Biochemist: The target is a YgjP-like metallopeptidase domain-containing protein from Gammaproteobacteria: MFDRRLHALLEQTLWVADEPPLRIQTMQTQWGSCSPNGRITLNPHLVKTPRECIDYVILHELCHIAEHNHSERFYRLLTQVMPHWEKVKARLDGMAALVLSGLPKLDND

The starting nanobody is: QVQLVESGGGLVQAGDSLRLSCAASGRYDDLIAMGWFRQAPGKERERVASIDNRSGSTDYADSVKGRFTISRDNAKRTLYLQMNTLKPEDTAVYYCAALDQDMLLYWGQGTQVTVSS

Here is the predicted structure of the unmutated complex.
């Protein structure tokens, strides 16, 4: 599923020349990351969220290929490719405490 | 601060060729990438081909590889899409797009390409 969504979203970007390497790895506090080399890591717990939230996380990481920091330029690019991203992020943030802490409480303490 | 104007669209038959042009004006030298997108009725806009302005590297959607060629003429500030062996599924509005060094995306108005069988 993540491979299909990544491929579909790459078709909506101008700046990504080659399909980035994709890694699936559980992370305690993040839904995704982008390495300096352009490898995208996605949290497998994303499968528990709506497709729009999955798309948001992937697009967020694809924007890091063009702009490494959460700068004005980064958000400018993200807003242009996903104009409603703030509402999607708010929905995802509301789910984060439940979904990312779905492990026993011993894990967070 | 870039304007993009497409031309060259039209009605053709399957197997025909067309060449699309995209004239760029304004701060052309600030552009870091350019490309062609298309949108068929009822579908999302999708990338067809792109070129990295610094390296000259090109990329193509799988559906058009070997049939379409992106190129540019910097003296004329024009981006081209040569479309050979056109198929009915290539029918779409084709848009020129550009990204500048400040992460602004620019879009043309689009040109219709219709391929009849």

With each chain numbered sequentially, how does it sit?

Structural biologist: All structures and binding changes here are computed, not measured. The nanobody's framework residues Phe37, Glu44 and Arg47 hold the target's stretch from Glu11 to Val16, while Ala33 in CDR1 meets target Leu14 and Asp59 in CDR2 meets target Ala17. CDR3 lies against the target's helical Arg73, Arg76, Leu77 and Gln80.

Biochemist: What does A33L/D102E do? Ala33 touches target Leu14, and Asp102 pairs with target Arg73 and hydrogen-bonds through its backbone to Arg76.

Structural biologist: It is predicted to improve binding and becomes the template, the design that later replacements build on. Leu33 also reaches target Trp15, and Glu102 forms salt bridges with both arginines. Longer reach may help at either position.

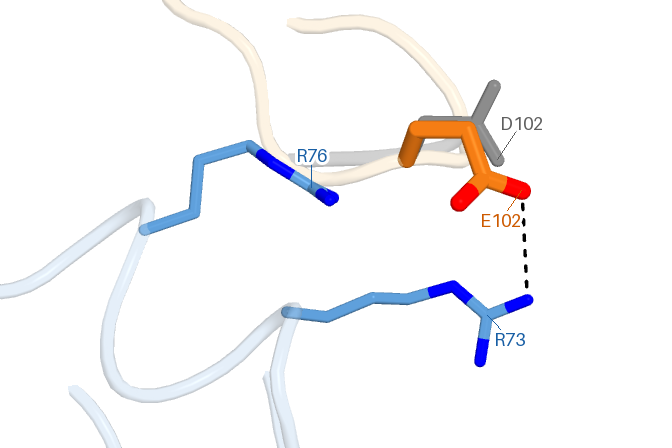
D102E beside target Arg73 and Arg76, with the old side chain gray, the new one orange and target residues blue. Each close-up shows one of several predicted models, with close polar atoms joined by dashes; the description keeps to bonds found in a majority of the models.

Biochemist: And A98D/L99I/M103T? Ala98 and Leu99 graze target Leu14, while Met103 rests on target Arg73 and Leu77, its backbone bonded to Gln80.

Structural biologist: Computed binding goes down sharply, and no reliable placement emerges. Putting a charge near Leu14 or shortening residue 103 could be costly, but there are no contacts to check.

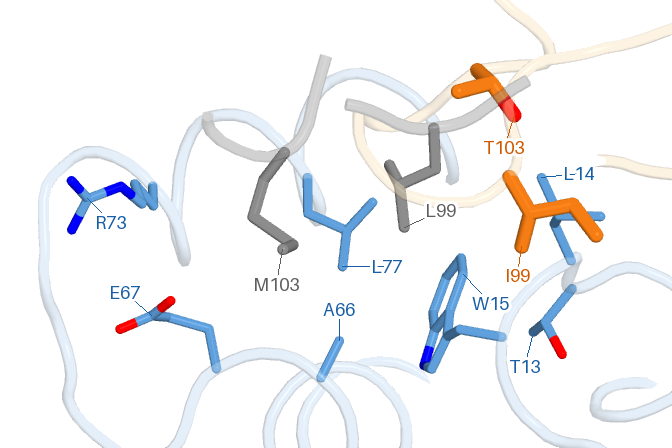
M103T and L99I, laid onto the earlier pose, near target Leu14, Trp15, Arg73 and Leu77.

Biochemist: What about S57R/M103L/L104T/L105I? Besides Met103, this replaces Ser57, which has no steady partner, Leu104 on target Arg76, and Leu105 on target Leu14, Leu77 and Gln80.

Structural biologist: The modelled interface improves, and all four are carried forward. Leu103 adds target Ala66, Ile105 keeps Leu77 and Gln80, and Gln101 gains a backbone bond to target Arg73. Thr104 makes only light contact and Arg57 nothing steady. Leu103 may fit more snugly, though its contribution isn't isolated.

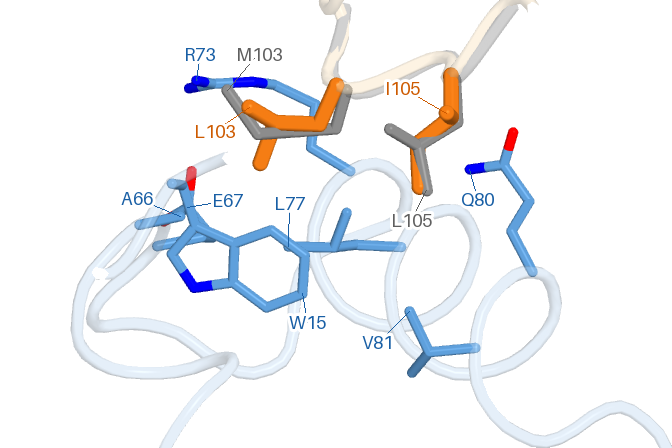
M103L and L105I among target Ala66, Arg73, Leu77 and Gln80.

Biochemist: Take L103H/T104D/I105T. Leu103 and Ile105 both cover target Leu77 and make backbone bonds to Gln80, while Thr104 skims Arg76 and Gln80.

Structural biologist: Predicted affinity falls steeply. Asp104 gains a salt bridge with target Arg76, but both backbone bonds to Gln80 vanish and Thr105 leaves Leu77. Polar side chains probably suit this greasy patch poorly.

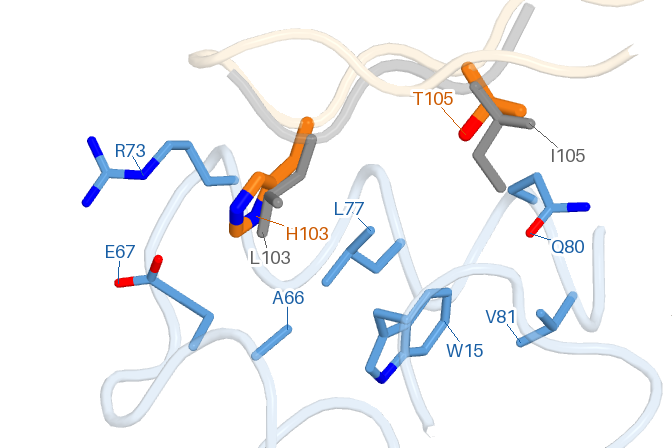
L103H and I105T near target Ala66, Glu67, Leu77 and Gln80.

Biochemist: How about L33Y/N53V/R54G/T104I? Leu33 contacts target Leu14 and Trp15, Asn53 and Arg54 have no lasting partners, and Thr104 is at the edge.

Structural biologist: Computed binding is essentially unchanged, so the template stays. Tyr33 keeps the same neighbours, Ile104 leans on target Arg76, and positions 53 and 54 remain unengaged. Position 33 apparently has room for a ring.

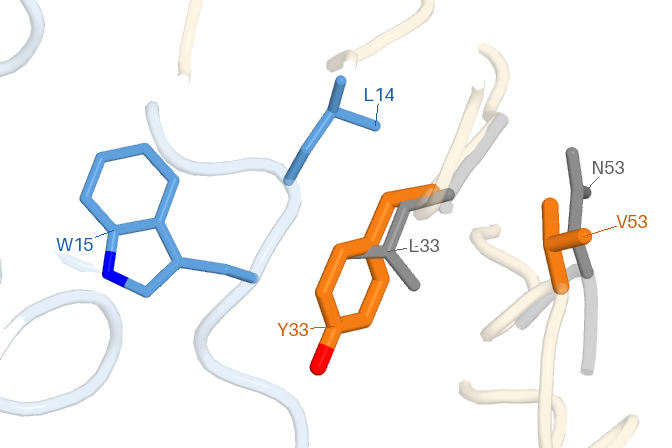
L33Y and N53V, shown with target Leu14 and Trp15.

Biochemist: Then L33N/L99F/E102R? Leu33 and Leu99 adjoin target Leu14 and Trp15, and Glu102 now pairs only with target Arg76.

Structural biologist: The modelled interaction gets much weaker, with no dependable binding geometry. Arg102 would face the target's arginines, so repulsion is plausible, although the other replacements may share the blame.

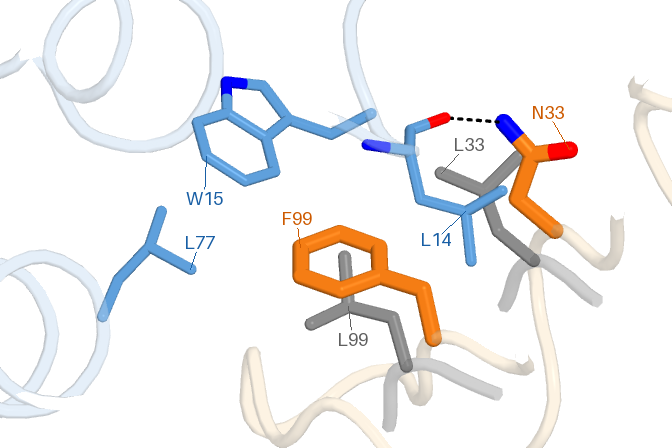
L99F and L33N near target Leu14, Trp15 and Leu77.

Biochemist: What happens with D59E/A98Y/L99I/I105L? Asp59 touches target Ala17 near the like-charged Asp18, Ala98 and Leu99 brush Leu14, and Ile105 covers Leu77.

Structural biologist: The modelled interface deteriorates badly. Glu59 retains the charge conflict, Leu105 trades target Leu77 for Leu14, and the binder's Phe37 and Arg47 lose contacts around target Thr13. Leucine served at 105 in the starting design, so I suspect bulky Tyr98 disturbs the seating.

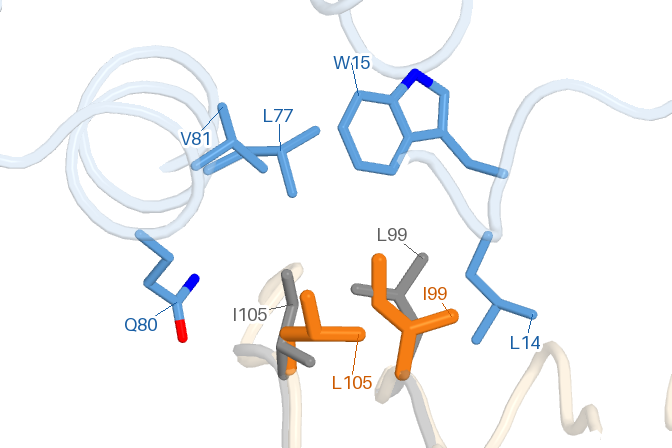
I105L and L99I beside target Leu14, Trp15, Leu77 and Gln80.

Biochemist: And L33V/D59V/Q101K? Leu33 lies on target Leu14 and Trp15, Asp59 sits near Asp18, and Gln101's backbone bonds to Arg73.

Structural biologist: Predicted affinity rises, making this the template. Val33 keeps Leu14, Lys101 keeps the backbone bond, and Val59 contacts Ala17 without repelling Asp18, a plausible source of the gain. In this design the binder's Arg57 pairs with Asp18, Leu99 settles on Leu14 and Glu44 bonds to target Gln12, though Arg47 loses some hydrogen bonds.

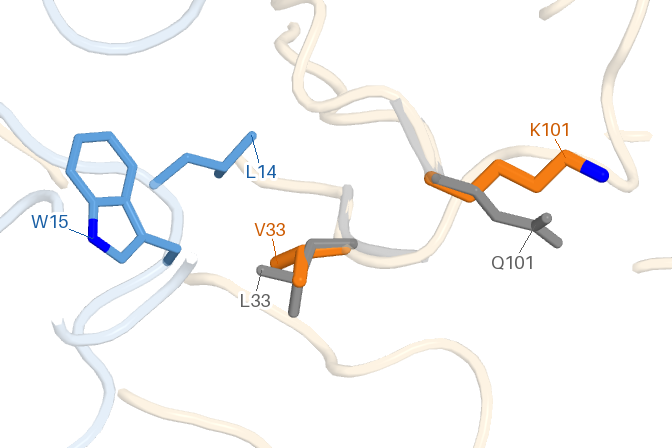
L33V and Q101K, shown with target Leu14 and Trp15.

Biochemist: What of S50D/A98L, where both old residues just reach target Leu14?

Structural biologist: Computed binding goes down. Neither new side chain makes substantial contact, and the binder's Phe37 loses target Thr13. Extra charge or bulk beside Leu14 may unsettle the framework's grip.

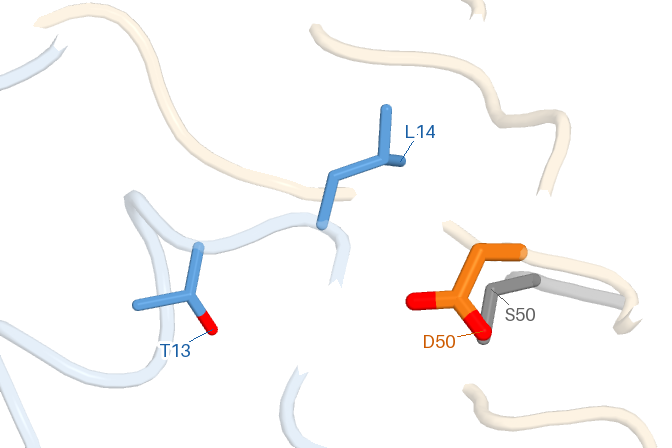
S50D next to target Thr13 and Leu14.

Biochemist: Consider V33N/R57F/E102Q/L103Y. Val33 touches target Leu14, Arg57 and Glu102 pair with target Asp18 and Arg76 respectively, and Leu103 nestles among Ala66, Arg73 and Leu77.

Structural biologist: This is predicted to impair binding severely. Both salt bridges disappear and Asn33 only grazes the target. Phe57 reaches Ala17 and Tyr103 bonds to Ala66's backbone, but these additions apparently cannot compensate.

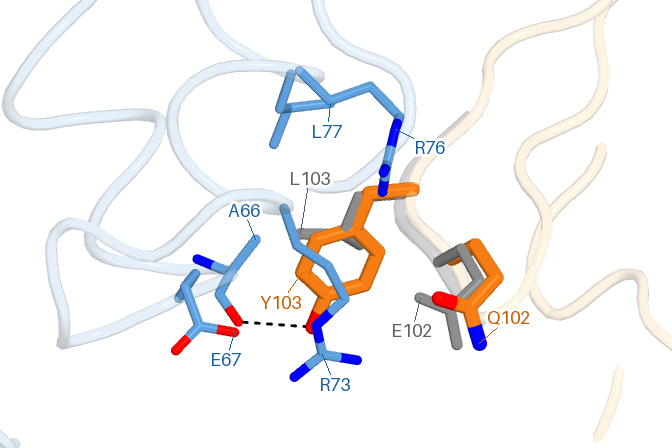
L103Y and E102Q near target Ala66, Glu67, Arg73, Arg76 and Leu77.

Biochemist: How does V33A/K101L/L103W fare? Val33 meets target Leu14, Lys101 bonds to Arg73, and Leu103 sits beside Leu77.

Structural biologist: The modelled interaction gets far weaker. Ala33 still touches Leu14 and Trp103 adds a hydrogen bond to target Glu67, but Leu101 loses the backbone bond. The large ring might shift CDR3.

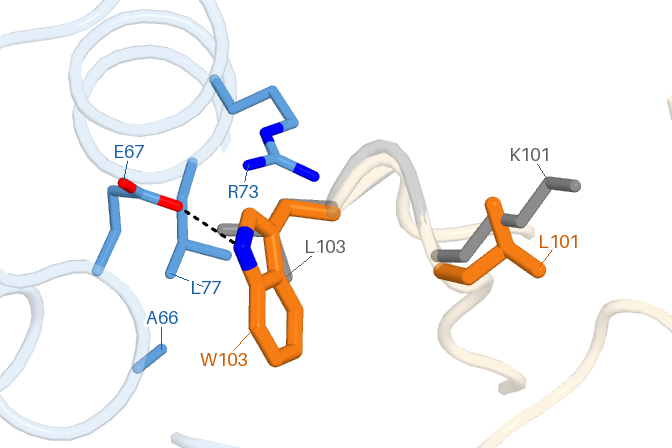
L103W and K101L near target Ala66, Glu67, Arg73 and Leu77.

Biochemist: What about L103I/I105F, at the two residues sharing target Leu77 and Gln80?

Structural biologist: Predicted affinity falls a long way. Phe105 spreads onto target Leu14 and Trp15, but Ile103 loses Ala66, and the backbone bonds from binder positions 101, 103 and 105 all go. Shape seems to matter here beyond hydrophobicity.

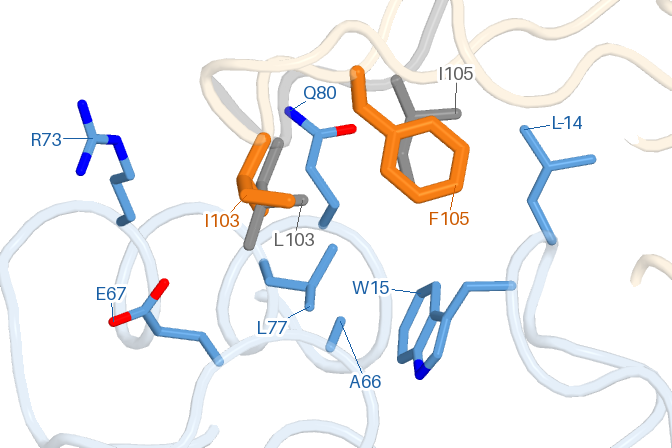
L103I and I105F among target Leu14, Trp15, Ala66, Leu77 and Gln80.

Biochemist: And V33K/R57D/L99Y/L103I? Val33 and Leu99 contact target Leu14, Arg57 pairs with Asp18, and Leu103 bonds to Gln80.

Structural biologist: Computed binding goes down heavily. Lys33 and Tyr99 reach target Trp15, but Asp57 forfeits the salt bridge, and the backbone bonds from 101 and 103 are lost. Both candidates with Ile103 lack them, suggesting that branching next to the backbone distorts the loop.

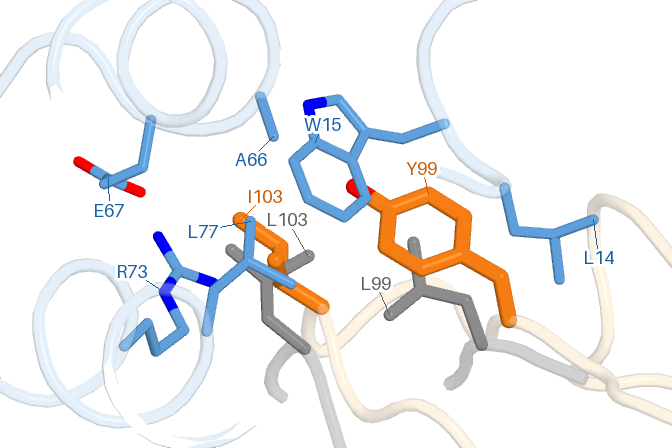
L103I and L99Y near target Leu14, Trp15, Ala66, Arg73 and Leu77.

Biochemist: Now V33L/E102Y, with Val33 on target Leu14 and Glu102 paired with target Arg76?

Structural biologist: Predicted affinity holds about level, and the template is kept. Leu33 regains Trp15, while Tyr102 loses the salt bridge but preserves the backbone bond to Arg76. The negative charge therefore looks dispensable, at least alongside Leu33.

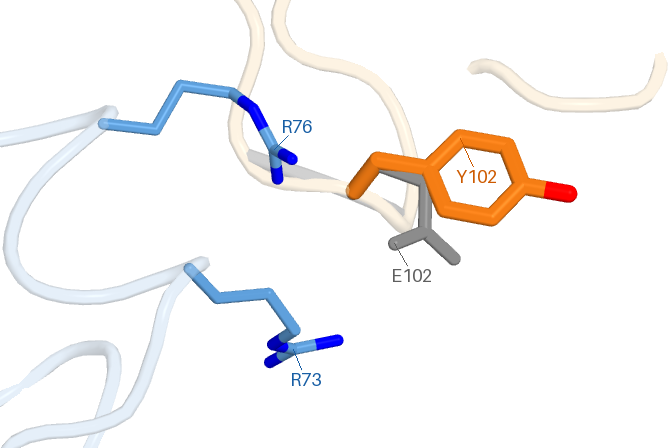
E102Y beside target Arg73 and Arg76.

Biochemist: What does K101E/L103W/I105N do? Lys101 bonds to target Arg73, and Leu103 and Ile105 cover target Leu77.

Structural biologist: The modelled interface deteriorates greatly, although all their backbone bonds survive. Trp103 again bonds to target Glu67, while Asn105 leaves Leu77. Those hydrogen bonds seem insufficient without well-fitted nonpolar side chains.

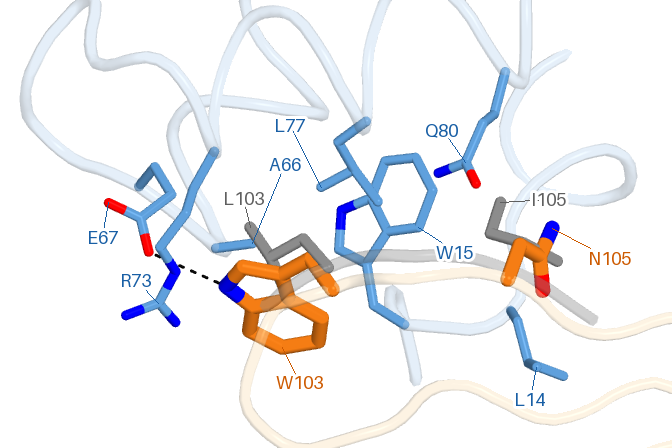
L103W and I105N near target Ala66, Glu67, Leu77 and Gln80.

Biochemist: Take S50G/R57M/V59A/T104F. Ser50 brushes target Leu14, Arg57 pairs with Asp18, Val59 touches Ala17, and Thr104 skims Arg76.

Structural biologist: It is predicted to impair binding. Ala59 keeps Ala17 and Phe104 rests on Arg76, but Gly50 and Met57 have no steady partners, and Leu99 slips off Leu14. The missing salt bridge may contribute.

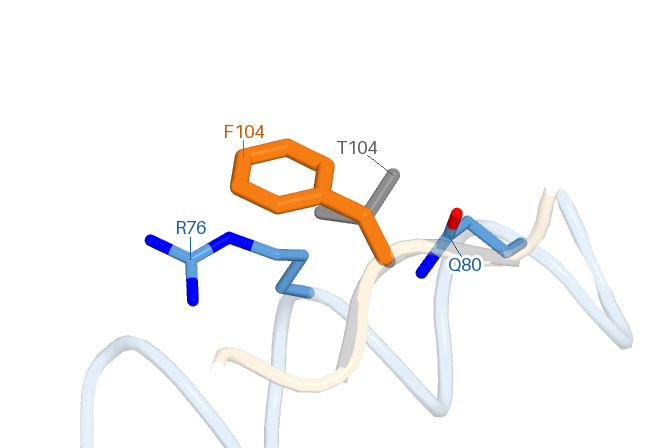
T104F beside target Arg76 and Gln80.

Biochemist: How about L103E/T104G? Leu103 sits against target Ala66, Arg73 and Leu77, and Thr104 lightly meets Arg76 and Gln80.

Structural biologist: The modelled interaction gets much weaker. Glu103 abandons that site and its backbone bond, and like Gly104 only grazes Arg76 and Gln80. Burying a carboxylate there is probably costly, and glycine may loosen the loop.

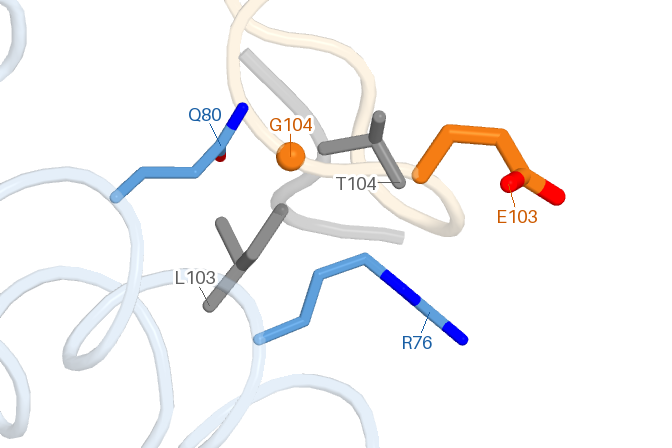
L103E and T104G near target Arg76 and Gln80, with the old binder laid onto the new pose.

Biochemist: And A98I/L99T/E102M/T104I? Ala98 and Leu99 adjoin target Leu14, Glu102 pairs with Arg76, and Thr104 lies near Gln80.

Structural biologist: Computed binding goes down. Met102 loses the salt bridge, while the other contacts change little. Since Tyr102 and Ile104 appear in candidates that hold level, positions 98 and 99 are suspects, but the contacts don't settle it.

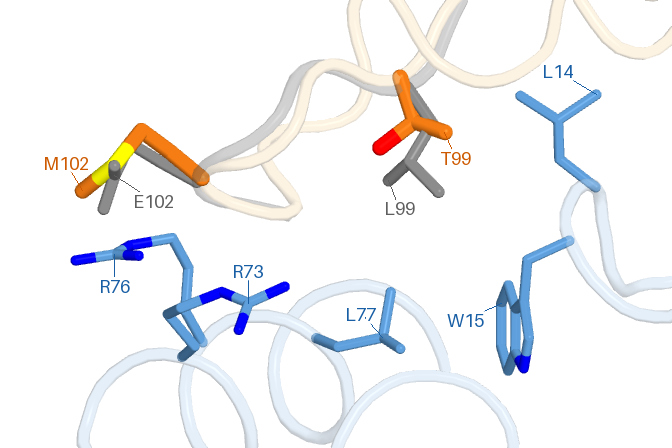
E102M and L99T near target Leu14, Trp15, Arg73 and Arg76.

Biochemist: Which design comes out best overall?

Structural biologist: The template carrying A33V/S57R/D59V/Q101K/D102E/M103L/L104T/L105I relative to the start. Its predicted binding is far better, and its interface is modelled with confidence: QVQLVESGGGLVQAGDSLRLSCAASGRYDDLIVMGWFRQAPGKERERVASIDNRSGRTVYADSVKGRFTISRDNAKRTLYLQMNTLKPEDTAVYYCAALDKELTIYWGQGTQVTVSS

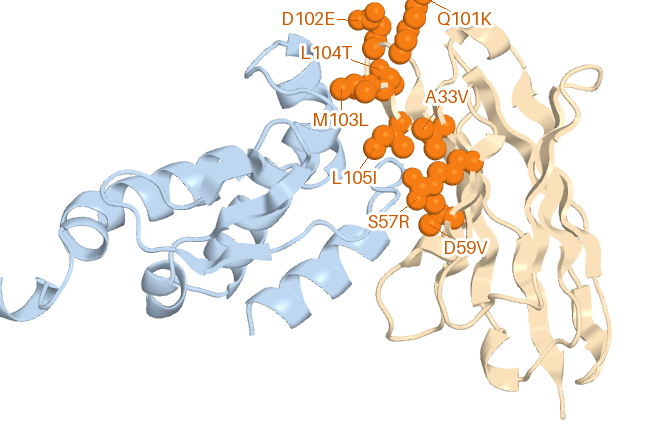
The whole final complex, target pale blue and binder pale orange, with side chains that differ from the start as orange spheres.

Biochemist: So what does this target want from a binder?

Structural biologist: Replacements come in groups, so individual preferences are inferences. On the target's helix, the predictions favor Leu103 and Ile105, medium-sized aliphatic side chains covering Leu77, with backbone bonds to Gln80. Binder residues 101 and 102 add backbone bonds to target Arg73 and Arg76. Glutamate suits 102, though tyrosine seems tolerated.

Along the target's loop, the favored designs keep framework Phe37, Glu44 and Arg47, and surround target Leu14 with Leu99 and a hydrophobic residue at 33. Near target Asp18, the predictions favor positive Arg57 and uncharged Val59. Binder positions 53, 54 and 104 look more permissive.

They disfavor polar, charged or aromatic residues at 103 and 105, isoleucine at 103, anything bulkier than alanine at 98, and probably arginine at 102. A new hydrogen bond or salt bridge does not appear to repay disturbing the fit around target Leu77.